The target is a GRAM domain-containing protein from Nitrososphaerota.

Target sequence: MSEPHEGNYIEKRITLKSNRVFLLKFIEFHNGCFVSLSEDLCKIGGVHVSVASNNRTQSARVIPNIRDPVFTKTLSEKISLMINGIVITNFNNKNPMSLPEMQEIMNEVLKLLEVKTSD

Starting minibinder: MLRKMTPEEKRESAALLRRMKRIVEEHPDELYGLSPSFQPEPGSPELEAAVRDASAGLESLIRALQ

This is the structural model for those sequences.
Amino acid sequence: MSEPHEGNYIEKRITLKSNRVFLLKFIEFHNGCFVSLSEDLCKIGGVHVSVASNNRTQSARVIPNIRDPVFTKTLSEKISLMINGIVITNFNNKNPMSLPEMQEIMNEVLKLLEVKTSD
Amino acid sequence: MLRKMTPEEKRESAALLRRMKRIVEEHPDELYGLSPSFQPEPGSPELEAAVRDASAGLESLIRALQ
């Protein structure tokens, strides 16, 4: 099944150097976006909600991610610096993330958002 | 294309956040049952802390939109 890319919706499989596979799903709305990164199966994991207002980012941890307590917050807040409105971020990992793995995912997401916002 | 939220968008977003806050406060067991990694025991200090943290964060977001 091919991954559709239709205007406000993007899917991408991200294979890390560690051979872990994350499915990225991104849905843009007029007033925000949903970003989902889920390892192997698409499941709800840690969930953060972020807003950028007055050039400052704030976030709420709606569902904690015990397997990686920090990365979901970091990812959500970085996306908020690029997208006005409500950013809802889901991150589901099967095992703890290493720093290189976190950096790989962050780079892929920011690269995708830079393309999306450049025009 | 980056742009600032209109007052209407802020109001709609705040309303959504208020609904999320209510769900977290009133139905935490159902909400957290969706996560494979965080499933605290009902009534546990971990559950209560998570609800408190989420509620305070959502309230802060709502205030930031005003």

All structures and binding effects described here come from computer prediction, not from experiments.

The first variant makes two replacements in the binder, p.Arg3Tyr in the N-terminal loop and p.Leu17Met in helix 1. The starting design has no reliable placement on the target, so neither old residue has known contacts. Predicted affinity is essentially unchanged. The placement stays uncertain, and the starting design remains the reference, the design on which each variant is built and against which it is judged.

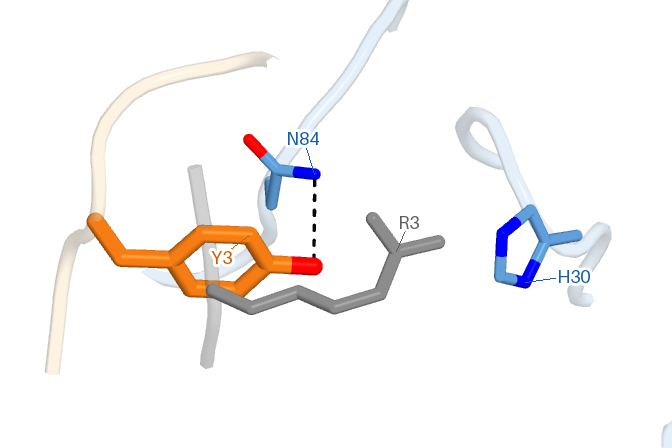
The site of p.Arg3Tyr with target His30 and Asn84, with the old side chain in gray, the new one in orange and target residues in blue. The close-ups each come from a single predicted structure, whose polar contacts are dashed; some don't hold up in repeat predictions, and the text doesn't count them.

Next come p.Leu34Ile in helix 2 and p.Ser35Leu in the following loop, again with no contacts to go on. This variant is a poorer predicted binder. It adds branching and trades a hydroxyl for a hydrophobic group, but without a trustworthy pose the cause is unknown.

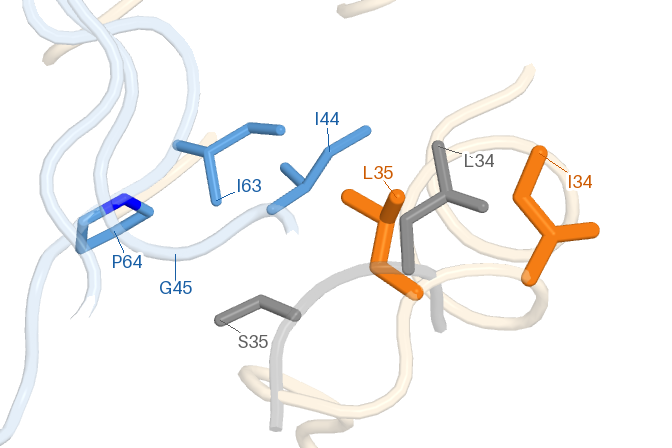
The replacements p.Ser35Leu and p.Leu34Ile with target Ile44, Gly45, Ile63 and Pro64.

With p.Arg3Lys, the loop keeps its positive charge, while p.Ala54Met lengthens a side chain in helix 3. Neither old residue has an assignable partner. The pair is inferior by the score, and the still unsettled complex offers no explanation.

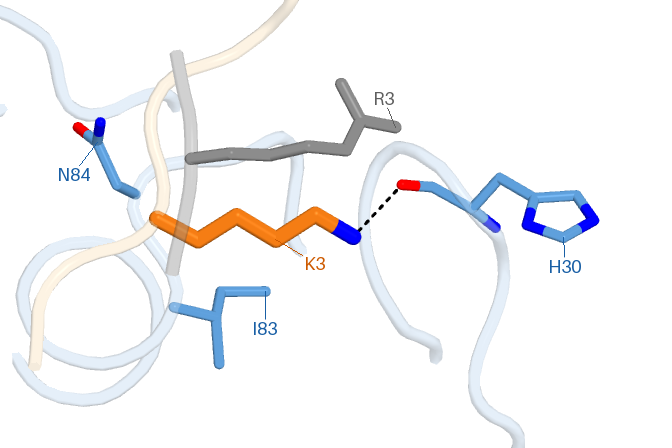
The site of p.Arg3Lys with target His30, Ile83 and Asn84.

The replacements p.Ser13Trp in helix 1 and p.Ala54Phe in helix 3 put aromatic rings in place of small residues whose contacts are undefined. The result is less likely to bind, by the model. No dependable pose emerges, so added hydrophobic bulk at these sites is evidently not enough.

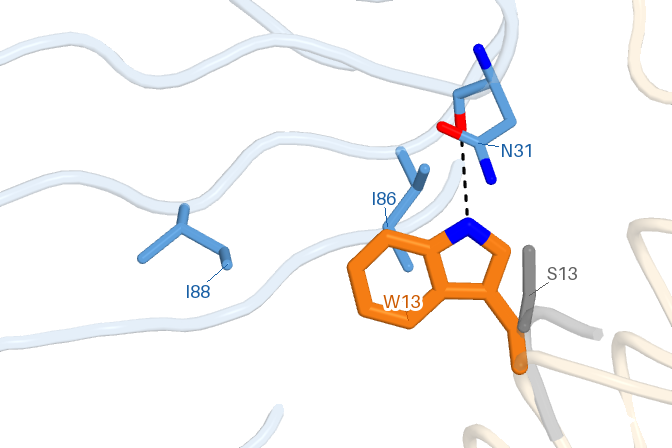
The site of p.Ser13Trp with target Asn31, Ile86 and Ile88.

The following variant combines p.Met5Phe in the N-terminal loop with p.Glu9Ala in helix 1, both at positions with no established contacts. Predicted affinity increases, and this becomes the reference. The binder now has a definite placement, with Phe5 lying against target Val51, Asn84 and Gly85, and Ala9 against target Asn31. A flat ring can cover the surface that a glycine leaves exposed, and alanine may fit where a charged glutamate would be awkward to bury. Either replacement, or both, could be responsible.

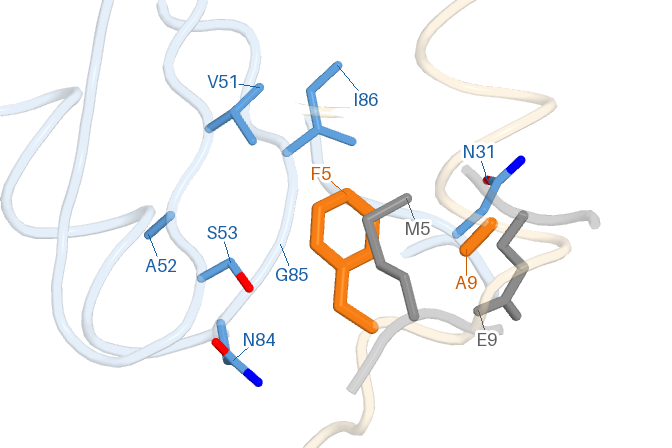
The replacements p.Met5Phe and p.Glu9Ala with target Asn31, Val51, Asn84 and Gly85 among the residues drawn.

At the two ends of the binder, p.Met1Ser replaces a residue that grazes target Leu81 and Met82, and p.Leu65Ala shortens a helix 3 side chain resting on target Val51. Together they are expected to reduce affinity. Ala65 makes no lasting contact, Ser1 meets target Asp119, and binder Leu2 and Arg3 pick up target Ile83 and His30. Meanwhile, binder Phe5, Leu17 and Met20 lose target Val51, Val49 and Val62, respectively. The pose seems to shift at the expense of its hydrophobic center.

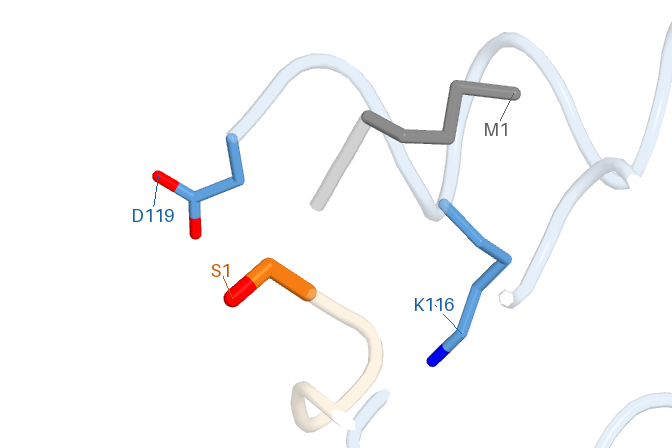
The site of p.Met1Ser with target Lys116 and Asp119, with the old binder laid onto the new pose.

Both p.Ala50Met and p.Leu61Asn fall in helix 3. Binder Ala50 only brushes target Pro64, whereas Leu61 nestles among target Val49, Val51, Gln58, Ser59 and Ala60. Predicted affinity decreases, and the model can no longer place the binder reliably. A polar amide in a largely hydrophobic site is the likelier cause, although the larger Met50 may contribute.

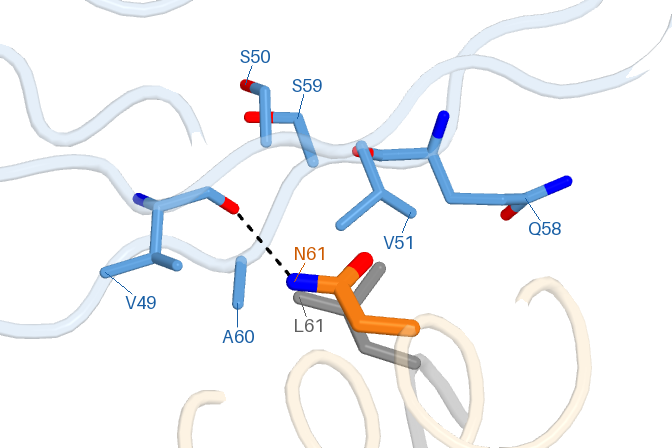
The site of p.Leu61Asn with target Val49, Val51 and Gln58 to Ala60 among the residues drawn.

The pair p.Leu34Met and p.Pro36Ala alters helix 2 and the loop after it. Binder Leu34 leans on target Ile44, and Pro36 lies loosely near target Ile44, Gly45, Arg67 and Asn92. This is a better predicted binder and takes over as the reference. Met34 keeps the Ile44 contact, while Ala36 touches target Lys43 and forms a backbone-to-backbone hydrogen bond with Ile44. Binder Ser35 also bonds to the backbone of target Gly45, and Ala54 reaches target Val62. Proline has no amide hydrogen and restricts the chain, so removing it plausibly lets the loop pair with the target backbone.

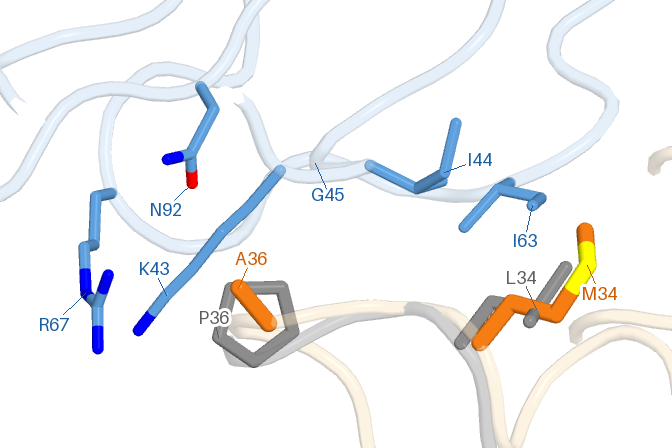
The replacements p.Pro36Ala and p.Leu34Met with target Lys43, Ile44, Gly45 and Arg67 among the residues drawn.

Back in the N-terminal loop, p.Arg3Asn is paired with p.Phe5Val. Binder Arg3 hydrogen bonds to the backbone of target His30 and, through its own backbone, to target Asn84, while Phe5 covers target Val51 and Gly85. The variant is far less likely to bind, by the model. Both new residues merely skim the area around Asn84, and binder Glu12 and Ser13 lose target Asn31 and Ile86. The shorter side chains probably cannot hold this end down, which would also loosen helix 1.

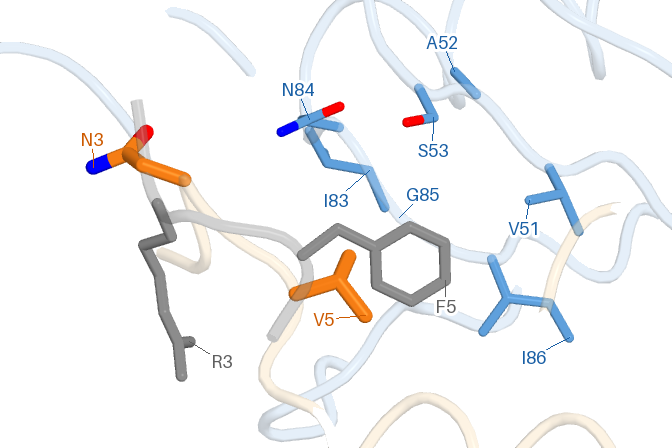
The replacements p.Arg3Asn and p.Phe5Val with target Val51 and Ile83 to Ile86 among the residues drawn.

Another variant brings together p.Arg19Lys, p.Ala36Asp and p.Ser37Ala. Binder Arg19, in helix 1, has no persistent partner. In the loop, Ala36 touches target Lys43 and pairs with the Ile44 backbone, and Ser37 rests on target Arg67. The combination is superior by the score and becomes the reference.

Asp36 keeps the alanine's contacts and adds a salt bridge to target Arg67, a hydrogen bond from its backbone to that arginine, and a hydrogen bond to target Asn92. Ala37 sits against target Gly45 and Asn65 and pairs with the Ile66 backbone. Binder Ser35 gains target Ile63, Tyr32 loses target Pro64, and Lys19 stays off the interface. An acid suits a site flanked by lysine and arginine, though the gain belongs to the replacements as a set.

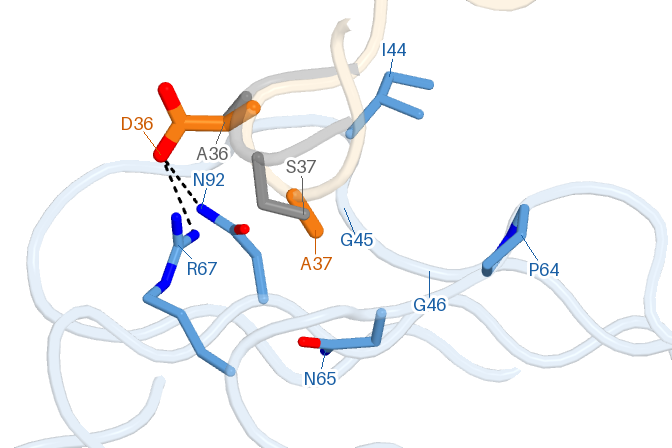
The replacements p.Ala36Asp and p.Ser37Ala with target Ile44, Gly45, Asn65, Arg67 and Asn92 among the residues drawn.

Next are p.Tyr32Ile in helix 2 and p.Leu58Met in helix 3. Binder Tyr32 lies on target Ile63 and hydrogen bonds to the backbone of target Val62, while Leu58 contacts target Ala60 and Val62. Predicted affinity decreases. Both new side chains make only faint contact, and binder Met20 and Met34 lose target Val62 and Ile44. Isoleucine lacks tyrosine's reach and hydroxyl, and flexible methionine may fit less snugly than leucine.

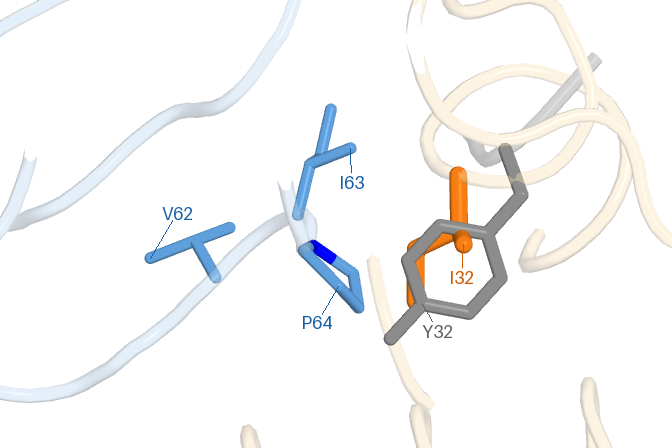
The site of p.Tyr32Ile with target Val62, Ile63 and Pro64.

The replacement p.Met20Ala trims a helix 1 side chain that spans target Val49 and Val62, and p.Ala64Leu enlarges a helix 3 residue just within reach of target Gln58. This variant is a much poorer predicted binder. Leu64 does engage target Val51 and Gln58, but Ala20 has no stable contact, and binder Glu12 and Leu17 lose target Asn31 and Val49. A gap under helix 1 probably costs more than the new contact offers, or the leucine may itself displace the binder.

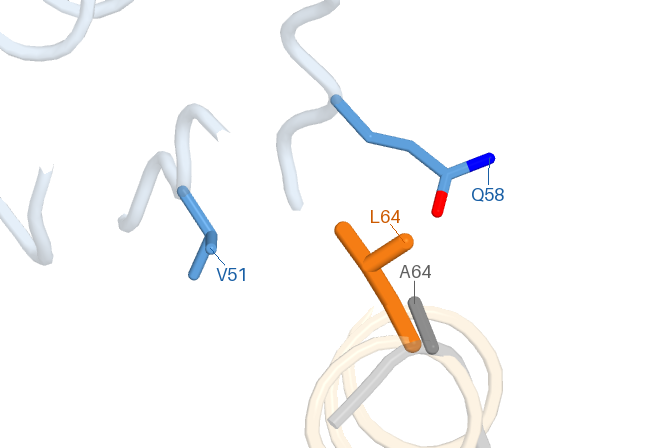
The site of p.Ala64Leu with target Val51 and Gln58.

The combination of p.Arg3Lys and p.Asp36Ala changes both loops. In this reference, binder Arg3 forms a salt bridge with target Glu28 and hydrogen bonds with target Phe29, His30 and Asn84, while Asp36 has its network with target Lys43, Ile44, Arg67 and Asn92. The variant is inferior by the score. Lys3 simply rests on His30, and Ala36 retains only its backbone bonds to Ile44 and Arg67. Lysine keeps the charge but seems unable to reproduce the guanidinium's spread of hydrogen bonds, and alanine cannot form a salt bridge.

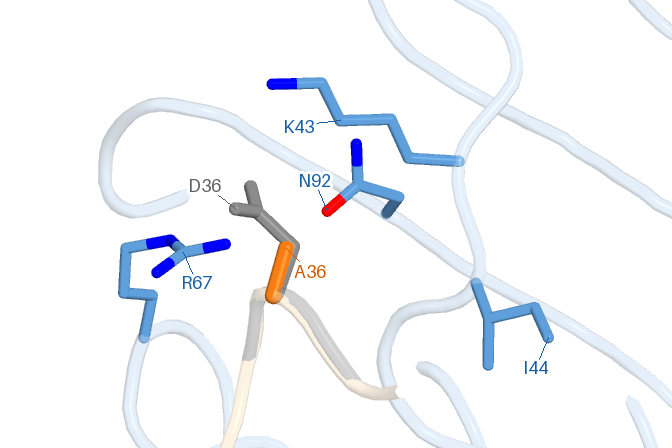
The site of p.Asp36Ala with target Lys43, Ile44, Arg67 and Asn92.

Here p.Asp36Ala, removing the same acid beside target Arg67, comes with p.Gln39Pro at a loop position without a regular partner. The pair is expected to reduce affinity. Ala36 keeps its backbone bonds and the touch on target Lys43, but loses the salt bridge and the bond to target Asn92. Pro39 only grazes target Ile66. A decline with Arg3 intact supports a role for the carboxylate, though the proline could also be a burden.

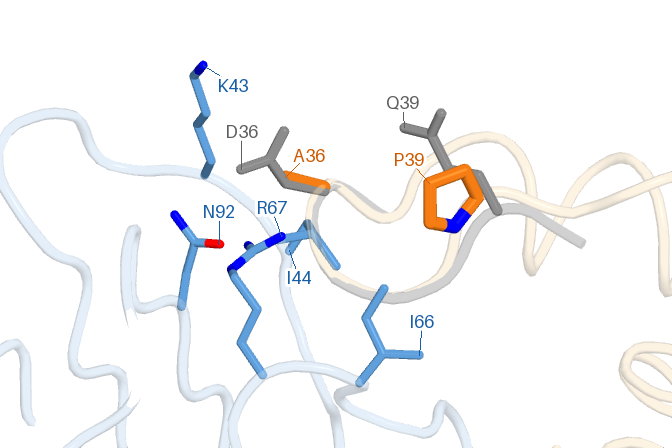
The replacements p.Asp36Ala and p.Gln39Pro with target Lys43, Ile44, Ile66, Arg67 and Asn92.

With p.Ala9Asp and p.Tyr32Val, the affected residues are binder Ala9, next to target Asn31, and Tyr32, on target Val62 and Ile63. The result is less likely to bind, by the model. Val32 falls out of contact, suggesting again that a short aliphatic group cannot replace tyrosine. Asp9 still touches Asn31, but binder Arg3 loses target Glu28 and Phe29, and Ser13 loses target Ile86, so the added charge may disturb its neighbors.

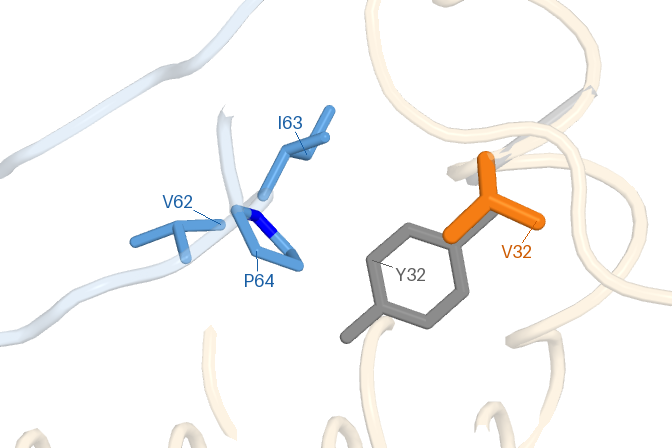
The site of p.Tyr32Val with target Val62, Ile63 and Pro64.

The replacement p.Phe38Leu changes a loop ring lying across target Pro64 and Ile66, and p.Ala64Lys lengthens the helix 3 residue near target Gln58. Predicted affinity decreases. Leu38 holds only Ile66, while Lys64 reaches target Val51 and Gln58. Binder Asp36 switches its salt bridge from target Arg67 to Lys43, and Ala37 loses its backbone bond to Ile66, although binder Tyr32 and Gln39 gain contacts with Pro64. The ring may be what keeps this loop in position.

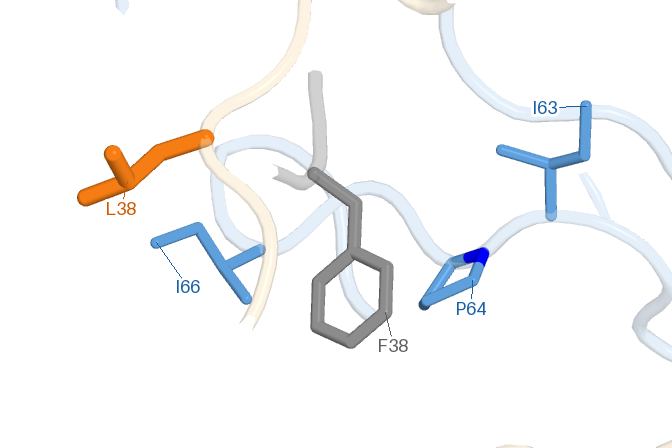
The site of p.Phe38Leu with target Ile63, Pro64 and Ile66.

A further variant joins p.Arg3Lys, p.Lys4Asn and p.Asp36Ala. Binder Arg3 and Asp36 bridge to target Glu28 and Arg67, and Lys4 lightly touches target Asn84. It is a poorer predicted binder. Asn4 is as marginal as the lysine it replaces, while Lys3 and Ala36 keep only bonds made by their backbones. The missing side-chain interactions are the likely cause.

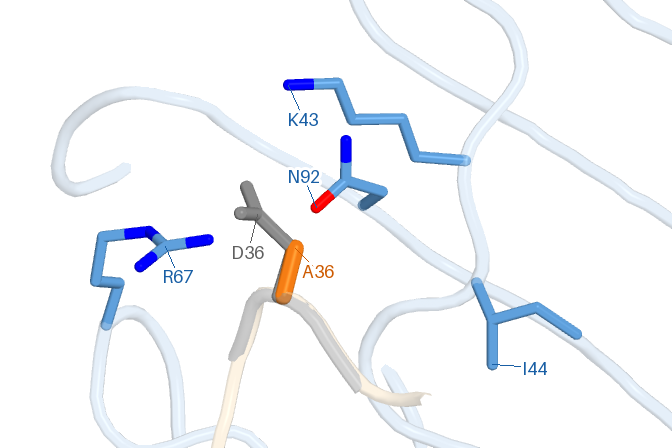
The site of p.Asp36Ala with target Lys43, Ile44, Arg67 and Asn92.

The pair p.Leu16Gln and p.Leu31Tyr replaces a helix 1 leucine at the fringe of target Ile86 and Ile88 and a helix 2 leucine against target Ile63. This variant is far inferior by the score. Tyr31 touches target Val62 as well as Ile63, and Gln16 only brushes target Asn31. Binder Ser13 takes over the hydrogen bond to Asn31 from Glu12, while Leu17 and Arg3 lose target Val49 and Phe29. A polar residue by a hydrophobic patch, or an oversized ring, may be shifting helix 1.

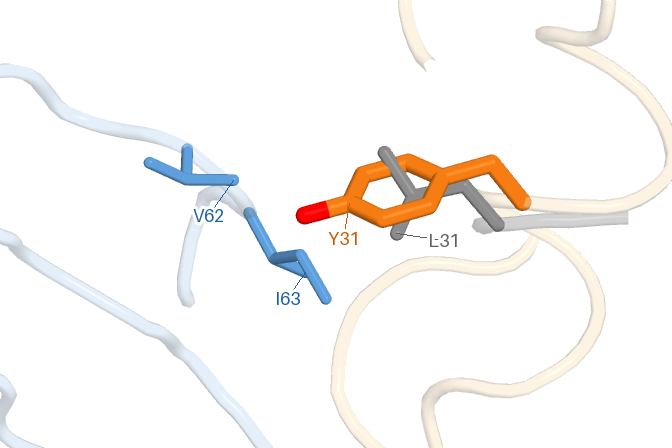
The site of p.Leu31Tyr with target Val62 and Ile63.

The best design overall is the reference established by p.Arg19Lys, p.Ala36Asp and p.Ser37Ala. Relative to the start, it carries p.Met5Phe, p.Glu9Ala, p.Arg19Lys, p.Leu34Met, p.Pro36Asp and p.Ser37Ala. It is a far better predicted binder, with a confidently modelled interface.

Final sequence: MLRKFTPEAKRESAALLRKMKRIVEEHPDELYGMSDAFQPEPGSPELEAAVRDASAGLESLIRALQ

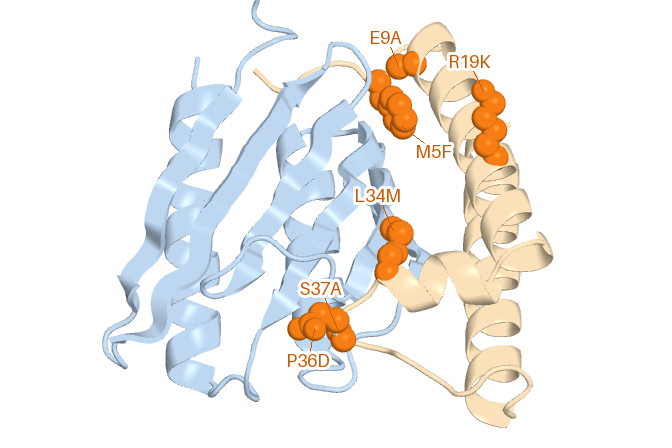
The whole final complex, with the target in pale blue, the binder in pale orange and side chains that differ from the start as orange spheres.

For this target, the predictions favor hydrophobic cover over its Val49, Val51, Ala60, Val62 and Ile86, supplied by binder Phe5, Leu17, Met20, Leu58, Leu61 and Leu65, with small residues at binder positions 9, 13 and 54. Target Ile44, Ile63, Pro64 and Ile66 are met by binder Leu31, Met34 and the aromatic Tyr32 and Phe38, with the tyrosine also supplying a hydrogen bond.

Around that center, they favor matched polar groups: binder Arg3 for target Glu28 and the nearby backbone, Asp36 for target Arg67 and Asn92, and a loop at binder positions 35 to 37 that can hydrogen bond to the target's main chain. Binder Glu12, Asp53 and Ser60 add links to target Asn31, Arg61 and Gln58, though these positions go untested.

Since replacements always come in groups, the warnings for single positions are inferences. The predictions argue against proline at binder position 36, losing its acid, swapping Arg3 for lysine or asparagine, shrinking the aromatic or central hydrophobic side chains, and making Leu16 or Leu61 polar. Extra bulk at binder positions 31 and 64 adds local contacts, but only in variants with lower predicted affinity.